# Editing an antibody against RsfS

The target is the ribosomal silencing factor RsfS from Bacteroidota. Its site combines strands, helices and loops, with exposed hydrophobic side chains among largely acidic neighbours.

Target sequence: MVKTVKDPLVSKLTKALKSKKAQNILVLDMRETGQNVCDFFIICHGTSGVQAQGIAENSIRELRKEEGFKPIQVEGLANAEWILVDYGNVVAHIFREDMREFFRLEDLWADAKITTV

Starting antibody Fv: VH: EVQLLESGGGLVQPGGSLRLSCAASGFDLRLFLMSWVRQAPGKGLEWVSSIIYNPMMSYYADSVKGRFTISRDNSKNTLYLQMNSLRAEDTAVYYCARFGLGAVLDPDDGPVWGQGTTVTVSS VL: QAVLTQPASLSASPGASASLTCTLRSGISVGSRSIYWYQQKPGSPPQYLLRYKSDSDKQQGSGVPSRFSGSKDASANAGILLISGLQSEDEADYYCMIFRFVGGVFGGGTKLTVL

A model of the two together, with the target as the first chain:
């Protein structure tokens, strides 16, 4: 069964992340969990802090320039261990690889529907 | 040695405010899921609030949303719970707790609980 | 409907084994989750005992005797805390917990009496 409720921001954000070779992109759909902080998380990583930072900066730039989406908040960009880009209903989590393994963020949201991109 | 020490509890009237503190030592509280868990007299454990790494990543039980705020001061390695608009049902022992979520951890990275601080909301 | 259900009480003799259950609500599978266990004695904070997800993904708390162990009963959708060789100091309240999002959920607790 193919089930998708496409969100334009999720689609454009994952495209931008892929263009800078973000790895292991997961989309967590939390809309049916009943305990929504937001509608979607996007989780990915770079192999280094420099790459993670570059992935985040490029995605912000592309979405602003081409689509007019501005983040409400960006956290963690400078140290690039765990970068959050908050667009309201969608939050992107861009990790340095070792920090992704350390935090195991997707294990906290075991109730979400997860799509590999 | 990993330790958590809560303070700031006391007697307060309904509608009042208190701020709880949890001094952490022996670890960097930034790297763990830090939580407040409460236990009303004679009752079980209730998860109140938690925060992990980024201030955006915080959780509140429905019973406290809009009234309680979790925060931390990384320079002091201290976790806080600001409690406003207190009600009689908020009466409990409040525990500070550390939870680890990592894939491979030293046995010493497991959950740790403080001794608790008592909040009594009564006229 | 409670997310985690534990029996309110359980009694067992010294030297015997006790099997404490933590049943997850229908729609929440035990198989994909870590189940955390805590012991609490009167007047004291909870103490971490162990976490169990699978035989290859589990953790014993620091200083917790090996006679405490975790497992799952998939057919009952439950986590299990087994305490073998029961001692009088094992008399306590026992809580299970799972994470849900950045927060957690506790079971109601089981009072274990060692007669």
């Amino acid at each position: 069964m193919v089930k998708t409720v496409k969100d334009p921001l999720v689609s454009k954000l994952t495209k931008a992340l892929k263009s800078k070779k973000a790895q292991n992109i997961l989309v967590l759909d939390m809309r049916e969990t009943g305990q929504n902080v937001c509608d979607f998380f996007i989780i990915c990583h770079g192999t280094s802090g420099v790459q993670a930072q570059g992935i985040a900066e490029n995605s912000i730039r592309e979405l602003r320039k081409e689509e007019g989406f501005k983040p409400i908040q960006v956290e963690g960009l400078a140290n690039a261990e765990w970068i959050l880009v908050d667009y309201g209903n969608v939050v992107a989590h861009i990790f340095r690889e070792d920090m992704r393994e350390f935090f195991r963020l997707e294990d906290l949201w075991a109730d979400a529907k997860i799509t590999t991109v | 040695e990993v330790q958590l020490l809560e303070s700031g509890g006391g007697l307060v009237q309904p509608g009042g405010s208190l701020r709880l503190s949890c001094a952490a030592s022996g670890f960097d509280l930034r790297l763990f899921l830090m939580s407040w868990v409460r236990q009303a007299p004679g009752k079980g454990l209730e998860w109140v609030s938690s925060i992990i790494y980024n201030p955006m990543m915080s959780y509140y039980a429905d019973s406290v949303k809009g009234r309680f705020t979790i925060s931390r001061d990384n320079s002091k390695n201290t976790l806080y719970l600001q409690m406003n608009s207190l009600r009689a049902e908020d009466t409990a022992v409040y525990y500070c707790a550390r939870f680890g979520l990592g894939a491979v951890l030293d046995p010493d990275d497991g959950p740790v609980w403080g001794q608790g601080t008592t909040v009594t909301v009564s006229s | 409907q409670a997310v985690l259900t534990q029996p309110a009480s359980l009694s067992a003799s010294p030297g015997a084994s006790a099997s404490l259950t933590c049943t997850l609500r229908s729609g929440i599978s035990v198989g994909s989750r870590s189940i955390y266990w805590y012991q609490q004695k009167p007047g004291s904070p909870p103490q971490y005992l162990l976490r169990y997800k699978s035989d290859s993904d589990k953790q014993q708390g620091s200083g917790v005797p090996s006679r405490f162990s975790g497992s799952k009963d998939a057919s009952a959708n439950a986590g299990i805390l087994l305490i073998s060789g029961l001692q009088s100091e094992d008399e306590a309240d026992y809580y299970c917990m799972i994470f849900r999002f950045v927060g957690g959920v506790f079971g109601g607790g089981t009072k274990l009496t060692v007669l």

Every structure and binding effect here is computed, and nothing is measured. Numbering is sequential along each chain. Antibody residues are marked heavy or light, and all others belong to the target. Each mutant is compared with the reference, the best design so far.

## 1. Light S32R and light V102G

Light Ser32 has no steady target contact, and light Val102 rests on Trp109. What follows from lengthening one and trimming the other?

Result: The pair is expected to enhance affinity and becomes the reference. Light Arg32 finds no steady partner here, and light Gly102 only grazes Leu108 and Trp109. Heavy Tyr53 gains packing while other contacts disappear, so the cause is unclear.

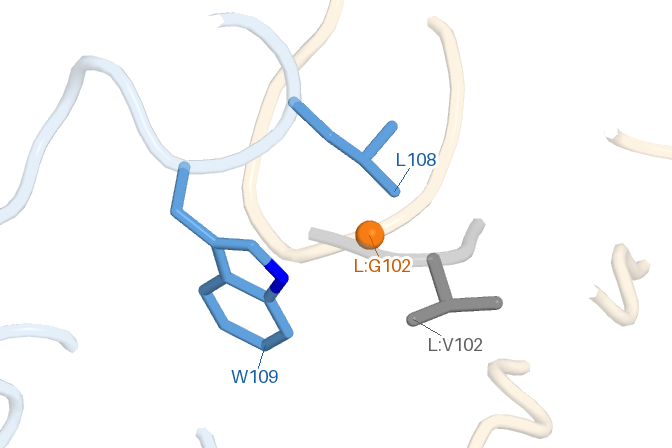
Light V102G beside Leu108 and Trp109, with the old side chain gray, the new orange and target residues blue. Only one of the repeated predictions is pictured each time, with dashes for its possible hydrogen bonds; the discussion ignores those that don't recur across predictions.

## 2. Heavy N54S and light F99L

Heavy Asn54 brushes Glu75 and Leu84, while light Phe99 lies against Leu108. How do smaller side chains fare?

Result: Affinity is expected to rise, and both edits carry forward. Heavy Ser54 hydrogen-bonds to Glu75 and touches Leu84, heavy Tyr53 gains hydrogen bonds to Asn79 and Glu81, and light Leu99 retains Leu108. Serine may let the loop settle against these polar residues.

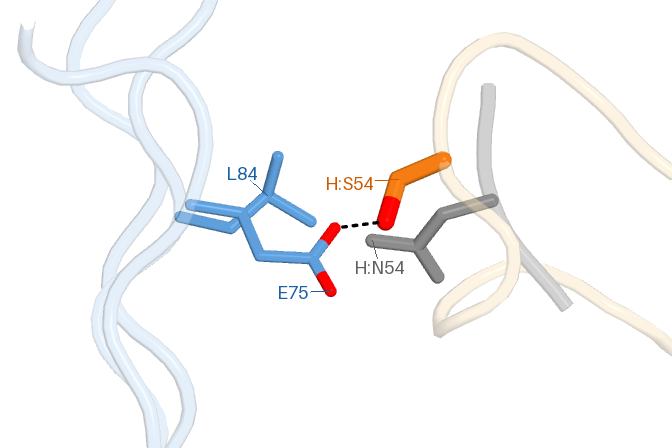
Heavy N54S beside Glu75 and Leu84.

## 3. Heavy M57F and heavy G102L

Heavy Met57 touches Phe41, Trp82, Leu84 and His93, and heavy Gly102 shares a backbone hydrogen bond with Phe102. What does added bulk do?

Result: It is expected to reduce affinity greatly, so the reference stands. Heavy Phe57 loses Trp82, and heavy Leu102 loses the backbone bond. Either position may need flexibility.

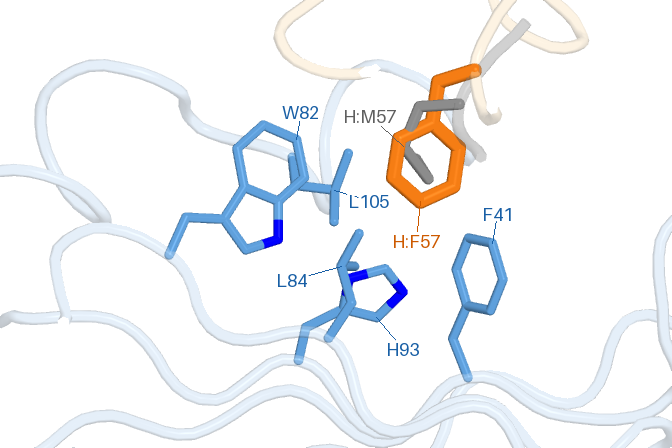
Heavy M57F among Phe41, Trp82, Leu84 and His93.

## 4. Heavy S54R and light R51K

Heavy Ser54 bonds to Glu75, while light Arg51, in the framework, sits near the similarly charged Arg104. Does a new positive charge suit the glutamate?

Result: This mutant is expected to reduce affinity and is dropped. Heavy Arg54 lies against Glu75 and Leu84 without a salt bridge, and light Lys51 still faces Arg104. Losing serine's hydrogen bond is a plausible cause.

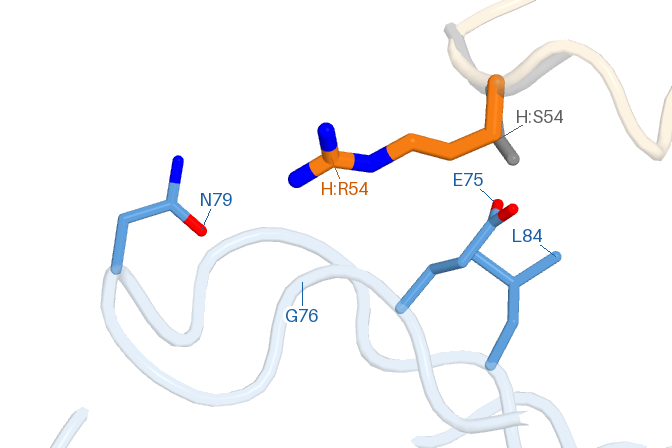
Heavy S54R near Glu75 and Leu84.

## 5. Heavy Y53G and heavy M56L

Heavy Tyr53 bonds to Asn79 and Glu81 and touches Trp82, Leu84 and Phe103. Heavy Met56 spans Gln73, Glu75, Leu84 and Asp86. What happens when both shorten?

Result: A large loss of affinity is expected, and neither edit stays. Heavy Gly53 merely skims Trp82, while heavy Leu56 keeps only Gln73 and Glu75. The missing tyrosine probably matters, since it supplies both polar and nonpolar contacts.

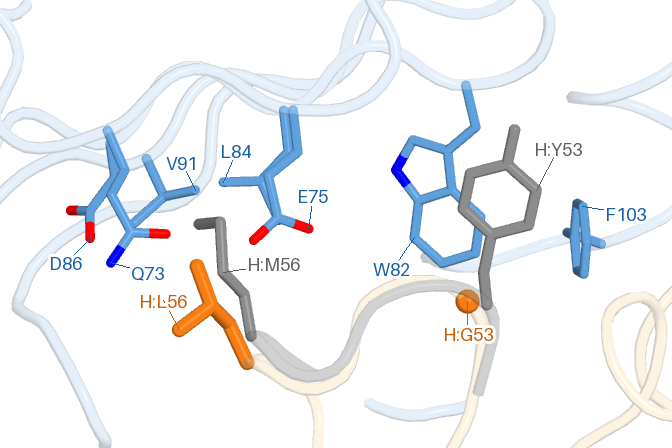
Heavy Y53G and heavy M56L near Gln73, Glu75, Trp82 and Leu84.

## 6. Heavy Y59V and light D57N

Heavy Tyr59 touches Val37 and Trp109, and light Asp57 forms a salt bridge with Arg104. How much do the ring and charge contribute?

Result: Predicted affinity is about unchanged, and the reference stays. Neither replacement holds a steady target contact, suggesting that the original interactions contribute little.

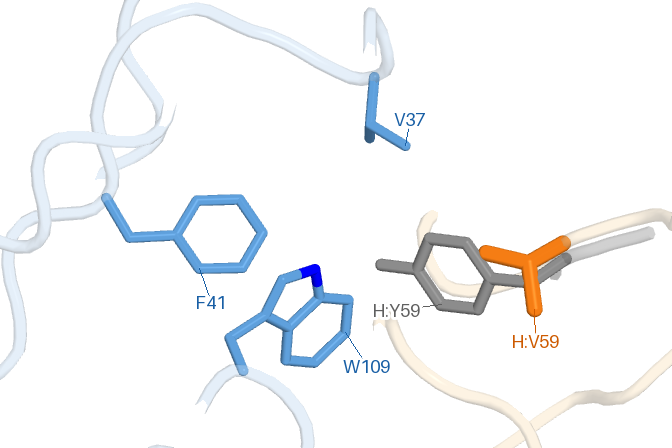
Heavy Y59V near Val37, Phe41 and Trp109.

## 7. Heavy L31Y and light S34I

Heavy Leu31 touches Phe103, while light Ser34 has no steady partner. What do larger residues bring?

Result: Together they are expected to enhance affinity, giving a new reference. Heavy Tyr31 hydrogen-bonds to Glu81 and nestles against Met99, Phe102 and Phe103, while light Ile34 reaches Asp107. Broader packing at either position could explain the gain.

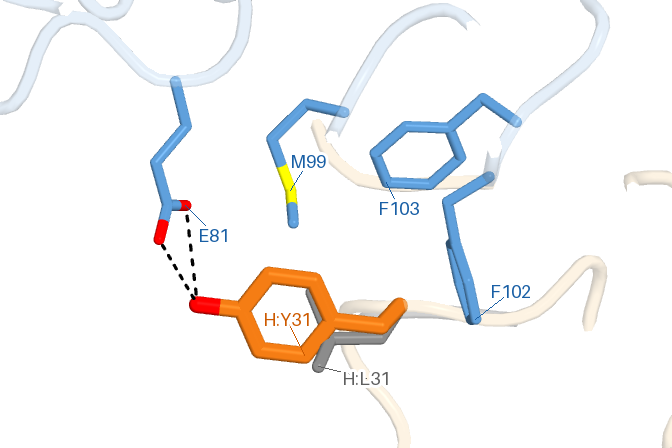
Heavy L31Y among Glu81, Met99, Phe102 and Phe103.

## 8. Heavy F32I and heavy Y53M

Heavy Phe32 meets Phe102, and heavy Tyr53 contacts Asn79, Glu81, Trp82 and Phe103. Can nonaromatic hydrophobic residues substitute?

Result: The swap is expected to reduce affinity sharply and is discarded. Heavy Ile32 only brushes Phe103. Heavy Met53 touches Glu75, Trp82 and Leu84 but lacks tyrosine's hydrogen bonds, which packing apparently cannot replace.

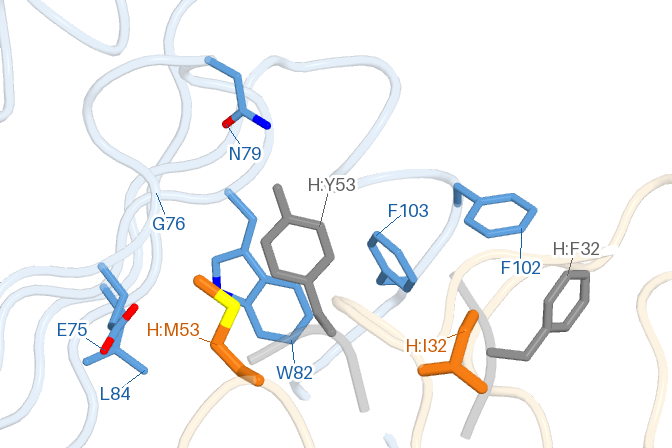
Heavy F32I and heavy Y53M near Trp82, Leu84, Phe102 and Phe103.

## 9. Heavy M56L and light F101N

Heavy Met56 covers Gln73, Glu75, Leu84 and Asp86. Light Phe101 touches Thr33, Gln35, Trp109 and Asp111, and bonds backbone to backbone with Leu108. Do these side chains matter?

Result: Little change in affinity is expected, so the reference remains. Heavy Leu56 loses only Asp86. Light Asn101 keeps Gln35 and the backbone bond, which needs no aromatic ring and may explain the tolerance.

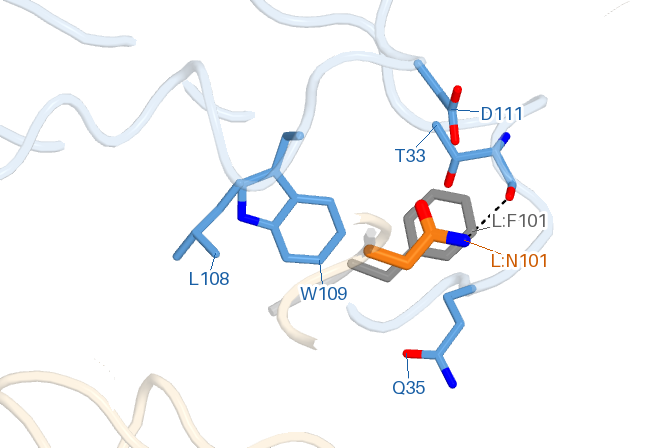
Light F101N near Thr33, Gln35, Leu108 and Trp109.

## 10. Heavy Y53S and light R100F

Heavy Tyr53 bonds to Asn79 and Glu81, and light Arg100 pairs with Asp111. What comes of a shorter hydroxyl side chain and an uncharged ring?

Result: Expected affinity falls steeply, and both edits are dropped. Heavy Ser53 grazes Trp82, apparently too short to reach tyrosine's polar partners. Light Phe100 touches Asp111 but forfeits the salt bridge, which may add to the cost.

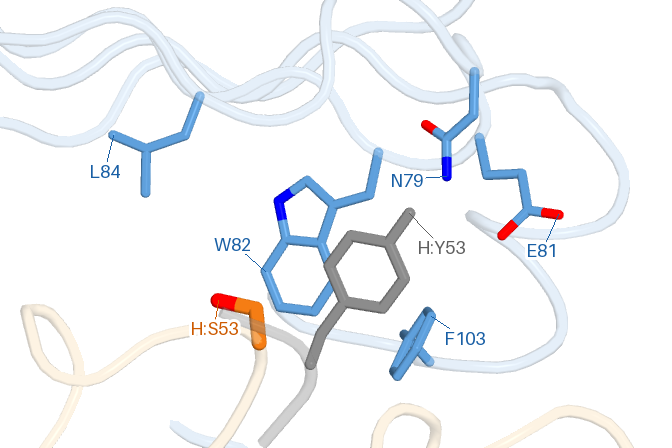
Heavy Y53S near Asn79, Glu81 and Trp82.

## 11. Heavy Y53M and heavy Y59A

Heavy Tyr53 reaches Asn79, Glu81, Trp82 and Phe103, while heavy Tyr59 leans on Trp109. What if both tyrosines go?

Result: Their removal is expected to reduce affinity greatly, and the reference holds. Heavy Met53 again packs without hydrogen bonding, and heavy Ala59 has no steady contact. Since mutant 6 tolerates losing heavy Tyr59, heavy Y53M is the likelier cause.

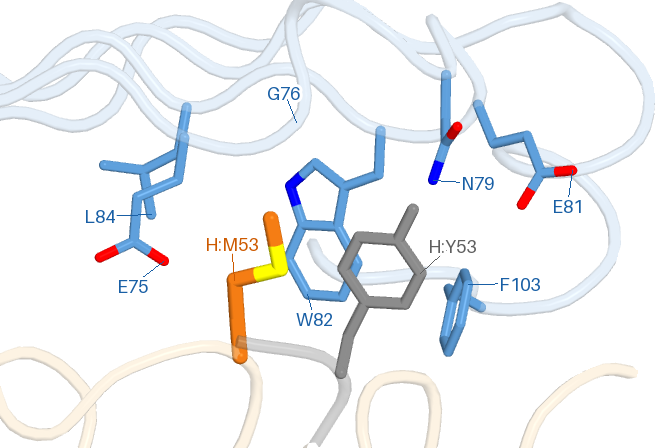
Heavy Y53M near Glu75, Asn79, Glu81 and Trp82.

## 12. Heavy S54I and light K53R

Heavy Ser54 contacts Glu75 and Leu84, and light Lys53 forms a salt bridge with Asp107 near Arg104. How does the site take a branched residue and a different cation?

Result: Much lower affinity is predicted, so neither is kept. Light Arg53 preserves the bridge. Heavy Ile54 retains both neighbours but loses the Glu75 hydrogen bond, and heavy Tyr53 loses its bonds to Asn79 and Glu81, suggesting a displaced loop.

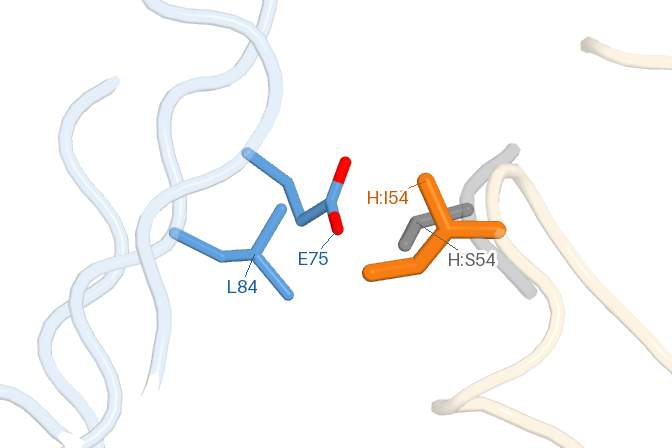
Heavy S54I beside Glu75 and Leu84.

## 13. Heavy S54L and light G102M

Heavy Ser54 bonds to Glu75, while light Gly102 scarcely reaches Leu108 and Trp109. Does more hydrophobic surface help?

Result: These edits are expected to reduce affinity substantially and are set aside. Heavy Leu54 meets Glu75, Trp82 and Leu84, and light Met102 meets Leu108. The extra packing seemingly cannot offset losing serine's bond and several contacts elsewhere.

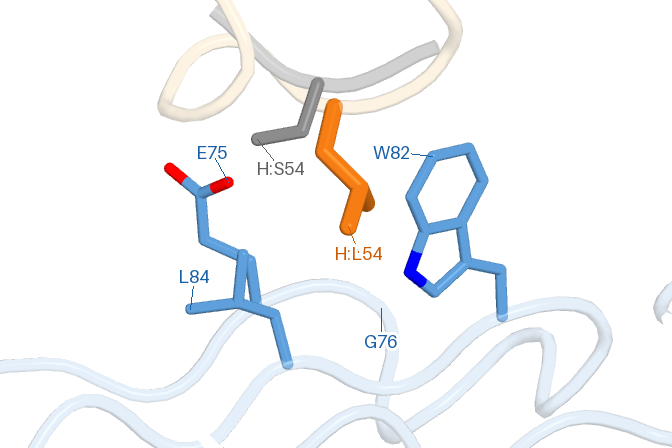
Heavy S54L near Glu75, Trp82 and Leu84.

## 14. Heavy M57F and light R32N

Heavy Met57 touches Trp82, Leu84 and His93. In this reference, light Arg32 hydrogen-bonds to the backbones of Ala110 and Ala112. What follows from stiffening one and shortening the other?

Result: Affinity is expected to drop markedly, leaving the reference in place. Light Asn32 loses those bonds and only skims Asp107. As in mutant 3, heavy Phe57 loses Trp82 and heavy Tyr53 loses its Asn79 and Glu81 bonds, so the rigid ring may disturb the loop.

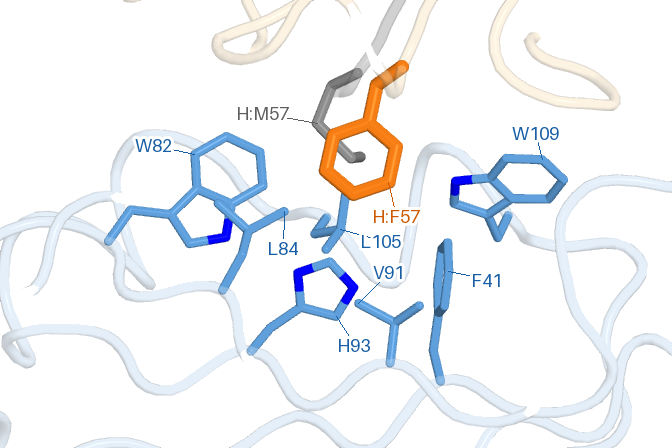
Heavy M57F near Phe41, Trp82, Leu84 and His93.

## 15. Heavy Y53T and light R51Y

Heavy Tyr53 engages Asn79, Glu81, Trp82 and Phe103, while light Arg51 faces Arg104. How does giving up a ring balance against easing charge repulsion?

Result: The trade is expected to reduce affinity greatly and is not kept. Light Tyr51 brushes Arg104, but heavy Thr53 has no steady contact and heavy Ser54 also disengages. These losses probably outweigh any electrostatic relief.

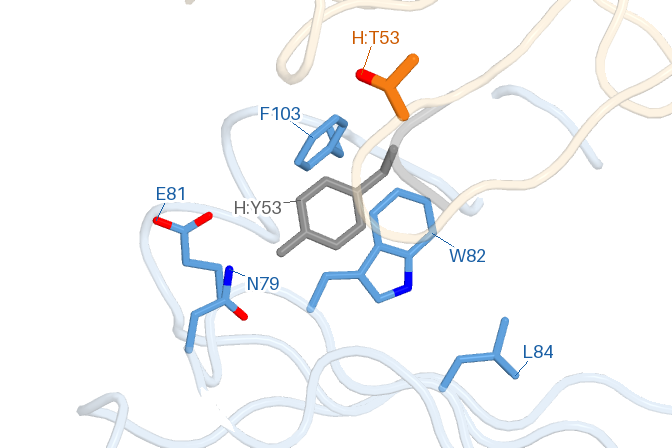
Heavy Y53T near Asn79, Glu81, Trp82 and Phe103.

## 16. Heavy Y31M and light K53R

Heavy Tyr31 bonds to Glu81 and covers Met99, Phe102 and Phe103, while light Lys53 pairs with Asp107. Can methionine and arginine fill these roles?

Result: About the same affinity is expected, and the reference is retained. Heavy Met31 keeps the hydrophobic partners without the Glu81 bond, and light Arg53 keeps the salt bridge. Packing thus seems to be heavy Tyr31's main contribution.

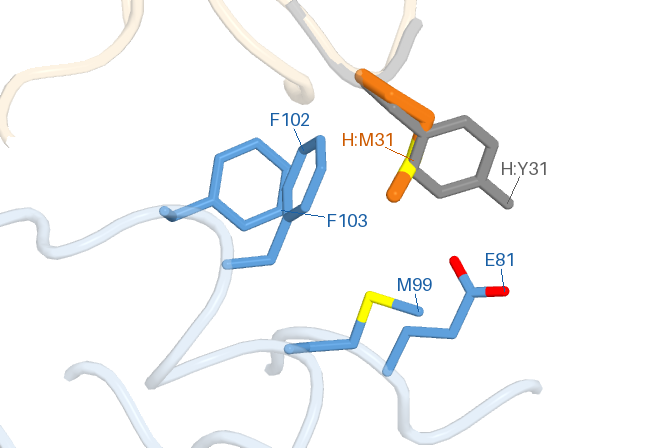
Heavy Y31M among Glu81, Met99, Phe102 and Phe103.

## 17. Heavy Y31K and heavy Y53G

Heavy Tyr31 and heavy Tyr53 both bond to Glu81 and touch Phe103. What do lysine and glycine offer instead?

Result: A severe reduction in affinity is expected, and the mutant is dropped. Heavy Lys31 only grazes Glu81, Phe102 and Phe103, forming no salt bridge, and heavy Gly53 hardly meets Trp82. Lost packing and hydrogen bonds probably both contribute.

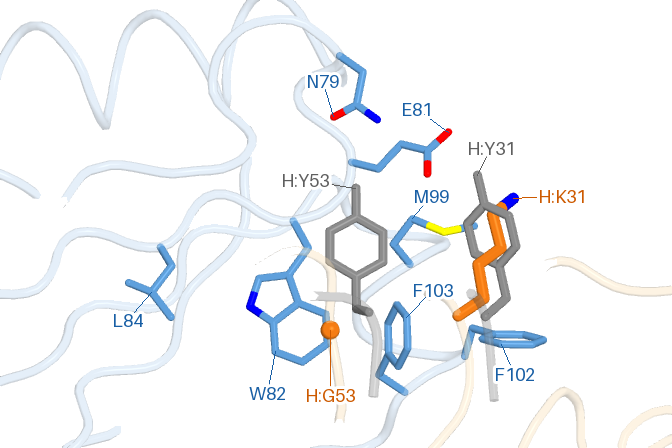
Heavy Y31K and heavy Y53G near Glu81, Trp82, Phe102 and Phe103.

## What the target wants

The best design is mutant 7, carrying heavy L31Y and N54S with light S32R, S34I, F99L and V102G. Together these edits are expected to enhance affinity greatly over the start.

Final Fv: VH: EVQLLESGGGLVQPGGSLRLSCAASGFDLRYFLMSWVRQAPGKGLEWVSSIIYSPMMSYYADSVKGRFTISRDNSKNTLYLQMNSLRAEDTAVYYCARFGLGAVLDPDDGPVWGQGTTVTVSS VL: QAVLTQPASLSASPGASASLTCTLRSGISVGRRIIYWYQQKPGSPPQYLLRYKSDSDKQQGSGVPSRFSGSKDASANAGILLISGLQSEDEADYYCMILRFGGGVFGGGTKLTVL

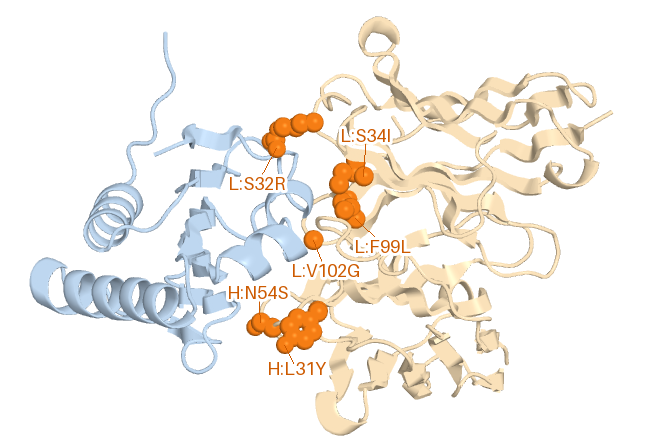
The final complex, with the target pale blue, the binder pale orange and side chains that differ from the start as orange spheres.

The predictions favor an interface built around the heavy chain's second binding loop, CDR-H2. Heavy Tyr53 supplies a ring for Trp82 and Phe103 and hydrogen bonds for Asn79 and Glu81. Small, polar heavy Ser54 suits Glu75, and flexible heavy Met57 fits against Trp82, Leu84 and His93. Nearby, heavy position 31 accepts tyrosine or methionine over Met99, Phe102 and Phe103. Heavy positions 56 and 59 and light positions 53, 57 and 101 appear more forgiving.

Because the edits come in pairs, individual roles remain inferences. Still, the predictions argue against replacing heavy Tyr53, enlarging heavy Ser54 or putting phenylalanine at heavy position 57. More tentatively, they favor keeping heavy Gly102 for its backbone bond, and light Arg32 and light Arg100 for the loop around Asp111.